Researcher: A tyrosine on one strand of the target, an ester cyclase from a Myxococcales bacterium, meets both helices of this minibinder. Here are the sequences.

Target: MLESIECVKKVVECDNGRDEAGYRRLLHDDYVSYVHGKESTVGAEAEVAALASWWKATSDVHLEILEMTESGGLVTLRYTLTGTNDGDLFGRPATGRRFHVENCTLLRVVDGRVQNAYRYSDTLGLMTQLGLMGG

Starting binder: SEALREEARILAVFIGKSEQNLSNRRTESEEEVAQLRADGDLEKAAKVKAIFDEVAADRTEMIEDVKAVYREVKARA

Computed backbone of the complex, before any changes:
């Protein structure tokens, strides 16, 4: 059984390493994610599919941890995402533009696997940097 | 506890940066819309404004949700 901090570190390692199978093993089957307080992905397979789509849109994206802390199985993670929009994103073709945004995610870890994620994403910053605010 | 205080600090940093970023982007968007209107490009001005309003509303919802989490953490700390 992984400690919560170690579990989240491995999640980040799998994400940065494009290790889809490793990422999947770190999720409970009935995992649910929330974005800005609203349900986003339901079930571990949905989460893996969403992540794979994100990788295709930003094939060189890198997650850098800025701060991380844990209390009662809930890990608070503040991090940056840096990369290039080199695939379809938001229903639009690749912009070819680089981005650097800061996000926060809370992850609930139960028995060494992630049960929930609560994501607070800088969509405004991302769309601005990609030139998508003008239509 | 120390862990809860650290969590509150991290959330406060994120909230503060998110609010400042929204304020900066609103100013920039308003300036862009004003310039487009002055140039006579009213259709693009309307599109830029509509996109910003939608994305800004999403950012506001995000800030309010993370503030609720912050208040819970702070009350327990």
């Amino acid at each position: 059984m992984l400690e919560s901090i170690e579990c989240v570190k491995k999640v980040v390692e799998c994400d940065n390493g494009r290790d889809e199978a490793g990422y999947r093993r770190l999720l409970h089957d009935d995992y649910v994610s929330y974005v800005h307080g609203k349900e986003s992905t339901v079930g571990a397979e949905a989460e893996v599919a969403a992540l794979a789509s994100w990788w295709k849109a930003t094939s060189d994206v890198h997650l850098e941890i800025l701060e991380m802390t844990e209390s009662g199985g809930l890990v608070t993670l503040r991090y940056t995402l840096t990369g290039t929009n080199d695939g379809d994103l938001f229903g639009r073709p690749a912009t070819g533009r680089r981005f650097h945004v800061e996000n926060c995610t809370l992850l609930r870890v139960v028995d060494g696997r992630v049960q929930n994620a609560y994501r607070y994403s800088d969509t405004l910053g991302l769309m601005t940097q990609l030139g998508l605010m003008g239509g | 506890s120390e862990a809860l205080r650290e969590e509150a600090r991290i959330l406060a940093v994120f909230i503060g940066k998110s609010e400042q970023n929204l304020s900066n982007r609103r100013t920039e968007s308003e300036e862009e819309v004003a310039q487009l209107r002055a140039d006579g490009d009213l259709e693009k001005a309307a599109k830029v404004k509509a996109i910003f309003d939608e994305v800004a509303a999403d950012r506001t919802e995000m800030i309010e949700d993370v503030k609720a989490v912050y208040r819970e953490v702070k009350a327990r700390a």

Modeller: That is the target's Tyr120. Every structure and binding effect we discuss is computed, not measured.

Researcher: How would a binder carrying F52L fare against the starting design?

Modeller: Likely far worse. The binder's Phe52, on helix 2, rests against the target's Leu124 and Met133. Leucine holds neither steadily, suggesting that this greasy patch needs the ring's reach.

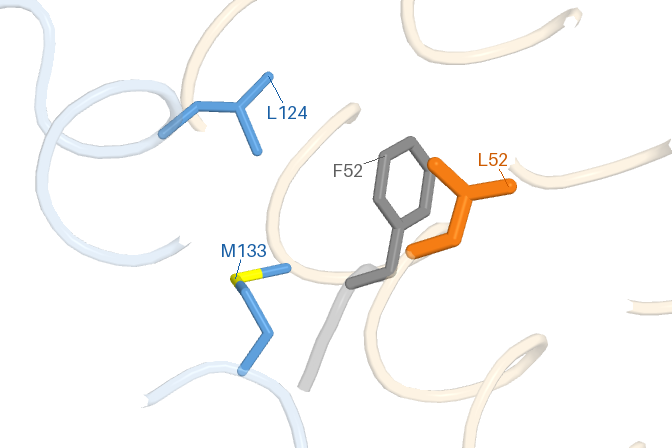
F52L beside target Leu124 and Met133, with the old side chain gray, the new one orange and target residues blue. Each close-up shows one of several predicted models, with close polar atoms joined by dashes; the text counts only contacts that most of the models share.

Researcher: Does I10E hurt or help?

Modeller: It hurts badly in the prediction, leaving no reliable pose. Ile10, on binder helix 1, lies across target Glu67, Thr69, Thr76 and Arg78. Glutamate would probably bury a charge close to the similarly charged Glu67.

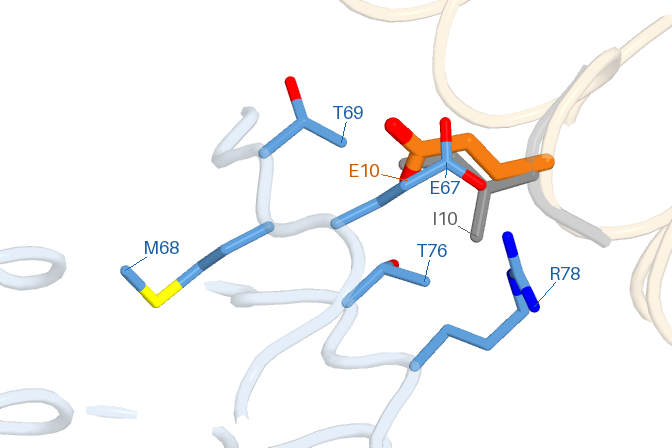
I10E laid onto the earlier pose, near target Glu67, Thr69, Thr76 and Arg78.

Researcher: Would E61F/D65F mature affinity?

Modeller: No, predicted affinity erodes sharply, and the pose becomes uncertain. On helix 2, Glu61 pairs with target Lys38, while Asp65 touches target His36 and hydrogen-bonds to Tyr120. The rings may crowd this polar edge, but neither swap can be blamed individually.

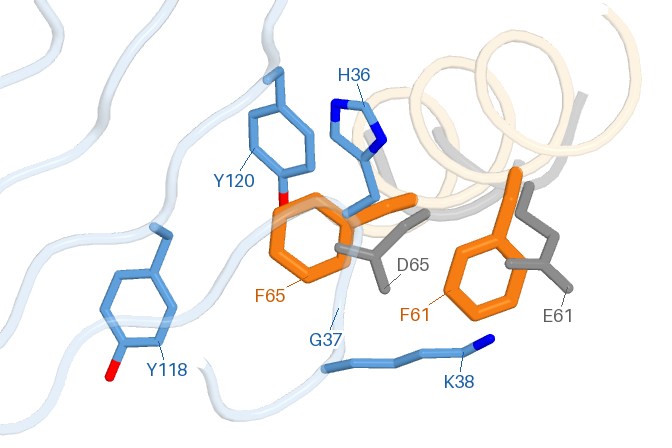
E61F/D65F laid onto the earlier pose, near target His36, Lys38 and Tyr120.

Researcher: How would D65K fare?

Modeller: Likely better, and it becomes the current lead. Lysine only grazes the target's His36 and Tyr120, giving up the hydrogen bond, and binder Glu61 loses its salt bridge to Lys38. Those contacts don't explain the gain, but aspartate appears dispensable here.

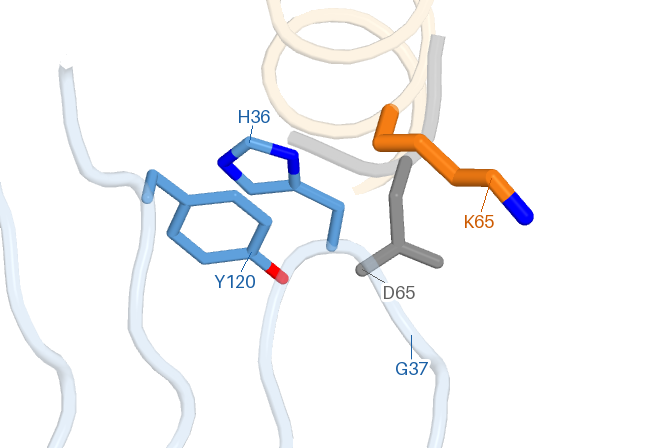
D65K beside target His36, Gly37 and Tyr120.

Researcher: Does E7Q/S29N hurt or help the current lead?

Modeller: It is predicted to help, so both helix 1 swaps carry forward. Gln7 keeps glutamate's hydrogen bond and packing with target Thr76, while binder position 29 has no steady contact before or after. Shedding a negative charge near target Glu67 might help, but the swaps' contributions cannot be separated.

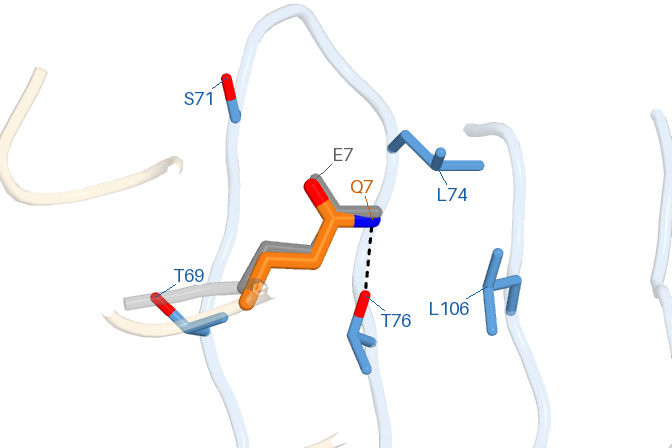
E7Q beside target Thr69, Ser71 and Thr76.

Researcher: Would I51L mature affinity?

Modeller: No, predicted affinity stays flat, so Ile51 remains. Either side chain reaches from helix 2 to target Met133, whose flexible, nonpolar side chain seems to accept both shapes.

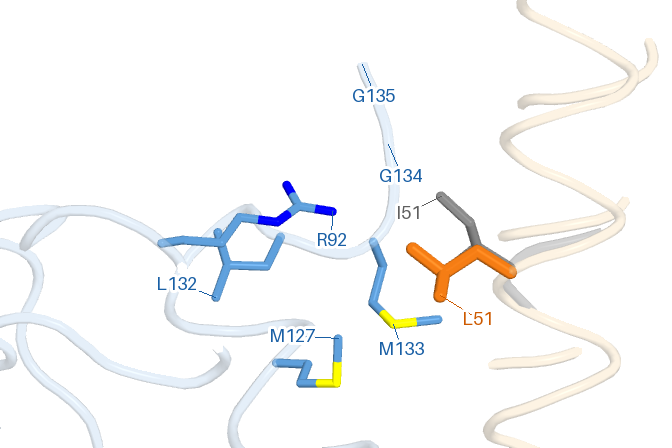
I51L beside target Met127, Leu132 and Met133.

Researcher: How would the F52V mutant compare with the current lead?

Modeller: Likely worse. Valine keeps target Met133 but loses Leu124, and binder Val55 slips off target Met127. As with leucine, a smaller side chain apparently cannot span the patch that phenylalanine covers.

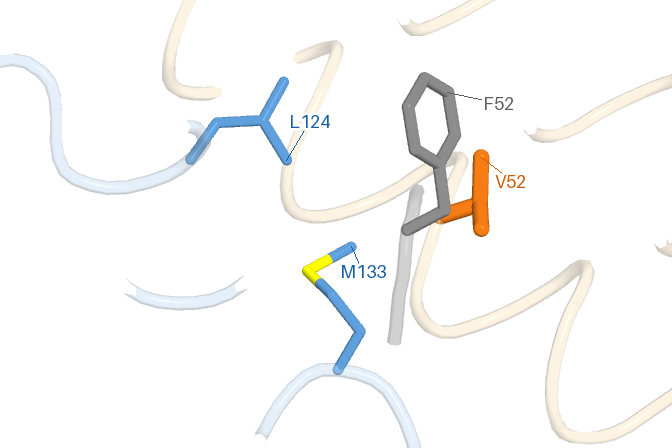
F52V beside target Leu124 and Met133.

Researcher: Does I51E hurt or help?

Modeller: It hurts predicted binding. Where isoleucine sits against target Met133, glutamate merely brushes it and Gly134. The binder's Val48, Phe52 and Val55 also lose contacts. Since leucine is tolerated, the likely trouble is placing charge against a hydrophobic surface.

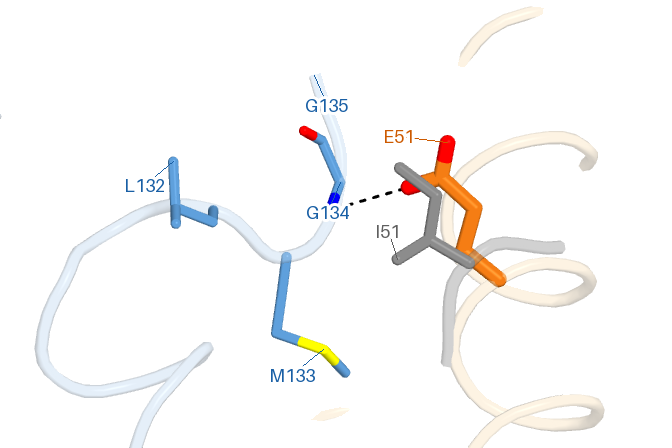
I51E beside target Met133 and Gly134.

Researcher: Would R59K mature affinity?

Modeller: Yes, according to the prediction, and this mutant becomes the current lead. Lysine preserves arginine's salt bridge from helix 2 to target Asp122 and its packing against Leu124. Binder Phe14 and Lys17 now also pack against target Glu102, and Val55 reaches target Thr123. The slimmer tip may let the helices settle more snugly.

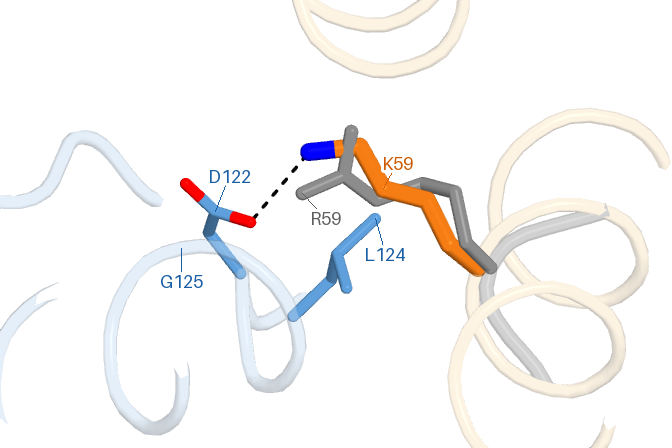
R59K beside target Asp122, Leu124 and Gly125.

Researcher: How would K17R fare?

Modeller: Likely on par, so Lys17 stays. From helix 1, either residue forms a salt bridge with target Glu102 while sitting near the positive Arg78. Arginine seems to inherit both the attraction and the repulsion.

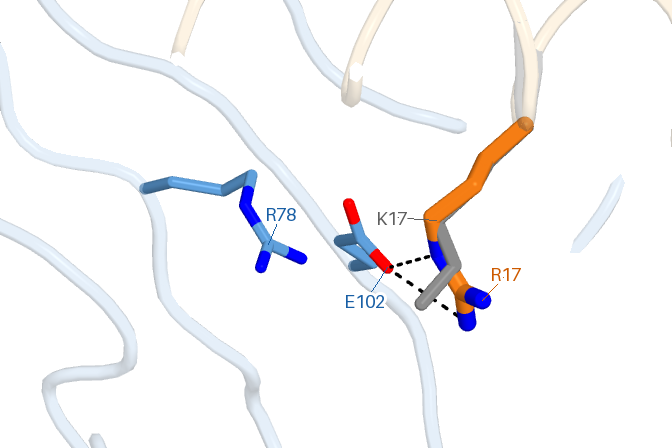
K17R beside target Arg78 and Glu102.

Researcher: Does K17Q hurt or help?

Modeller: Neither, in the model, and it is not kept. Glutamine gives up the bridge to target Glu102, but replaces the repulsion from Arg78 with a hydrogen bond. Those effects plausibly cancel.

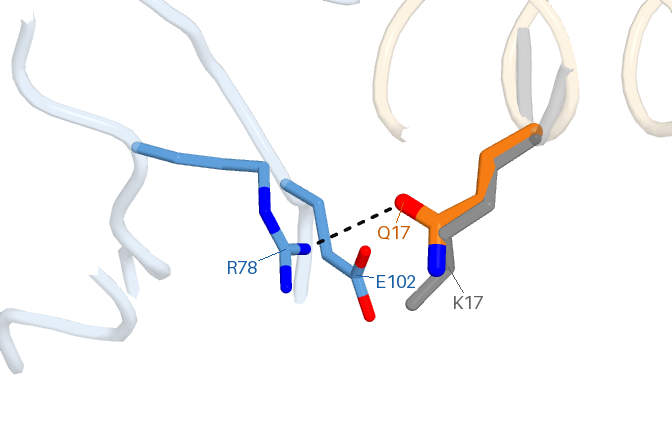
K17Q beside target Arg78 and Glu102.

Researcher: Would R9V/L22F mature affinity?

Modeller: No, computed affinity stays level, and neither swap carries forward. Valine loses Arg9's salt bridge from helix 1 to target Glu67. Phe22 settles against target Leu124, which leucine hardly reaches. The changes could offset each other, or both could matter little.

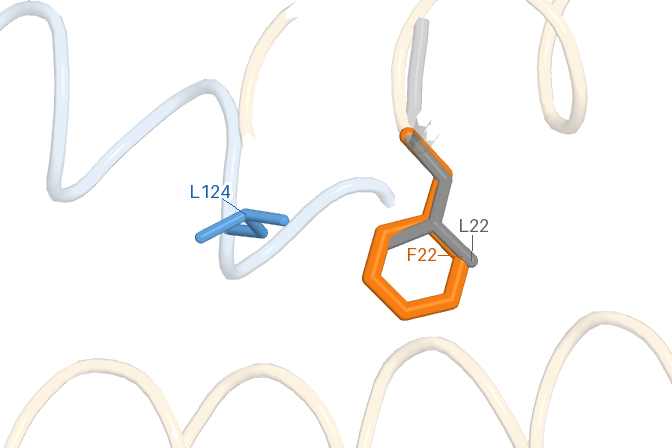
L22F beside target Leu124.

Researcher: How would K47V fare?

Modeller: Likely on par, leaving the current lead in place. Lys47, on helix 2, leans on target Gly135, whereas valine just skims Gly134. These terminal glycines have no side chains to grip, so they probably contribute little.

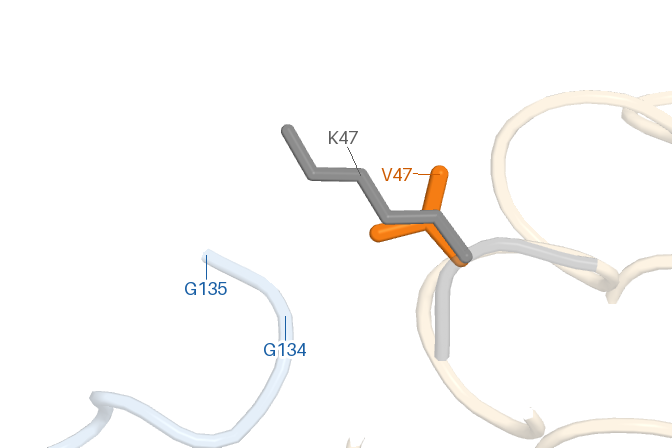
K47V beside target Gly134 and Gly135.

Researcher: Does R9N hurt or help?

Modeller: Neither is predicted, so Arg9 stays. Asparagine loses the bridge to target Glu67, while binder Glu6 loses its unfavorable closeness to that residue and hydrogen-bonds to target Thr69. Valine at position 9 accompanies the same shift, suggesting that the bridge is expendable.

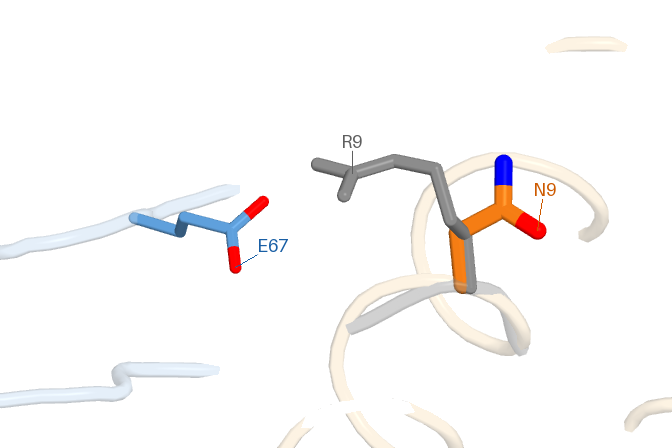
R9N beside target Glu67.

Researcher: Would Q7A/L22Y mature affinity?

Modeller: No, expected affinity is about unchanged, and the pair is not adopted. Alanine gives up the hydrogen bond to target Thr76, while Tyr22 packs against target Leu124. Binder Leu4 and Leu11 also gain contact with target Ser71 and Thr76, respectively, perhaps making up for the lost bond.

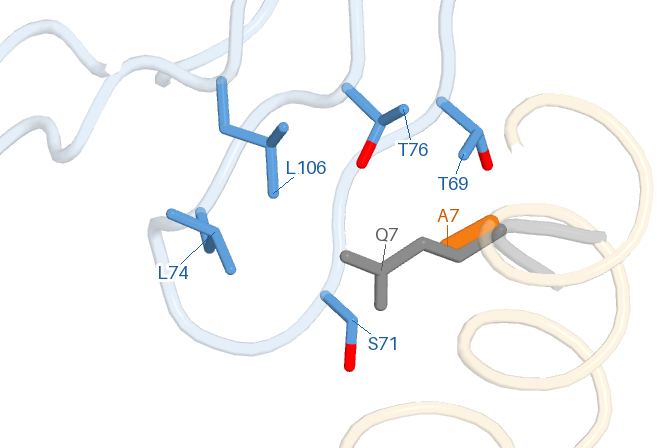
Q7A beside target Thr69, Ser71 and Thr76.

Researcher: How would F14H fare?

Modeller: Likely on par, so Phe14 remains. From helix 1, it spreads across target Arg78, Glu102, Asn103, Cys104 and Tyr120. Histidine keeps Asn103 and Cys104 and hydrogen-bonds to the Tyr120 backbone, which may compensate for its reduced packing.

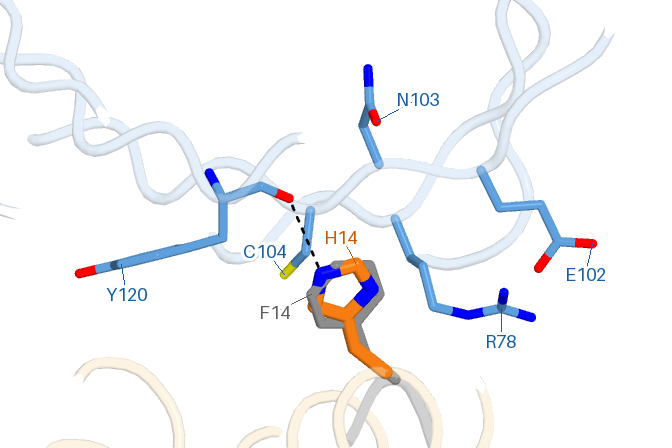
F14H beside target Arg78, Glu102, Asn103, Cys104 and Tyr120.

Researcher: Which design is best overall?

Modeller: The one carrying E7Q/S29N/R59K/D65K. It has a confidently modelled interface and is predicted to bind far better than the start.

Its sequence is: SEALREQARILAVFIGKSEQNLSNRRTENEEEVAQLRADGDLEKAAKVKAIFDEVAADKTEMIEKVKAVYREVKARA

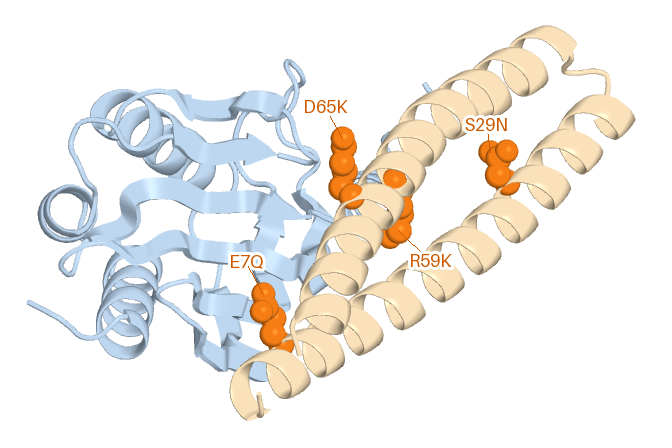
The final complex, with the target pale blue, the binder pale orange and the changed side chains as orange spheres.

Researcher: What does this target want from a binder?

Modeller: The predictions favor hydrophobic anchors on both binder helices: Ile10 across the target's strands, Phe52 spanning Leu124 and Met133, and isoleucine or leucine at 51 against Met133. Binder position 14 accepts either phenylalanine or histidine beside Tyr120. Binder Val55, Met62 and Val66 add packing, though none is varied here.

Around those anchors, the models prefer lysine at binder position 59, facing target Asp122, and at 65, near target His36. Gln7 with Asn29 is favored as a pair, while binder positions 9, 17, 22 and 47 appear tolerant. The predictions argue against glutamate at 10 or 51, a smaller aliphatic side chain at 52, and phenylalanines at 61 and 65 together.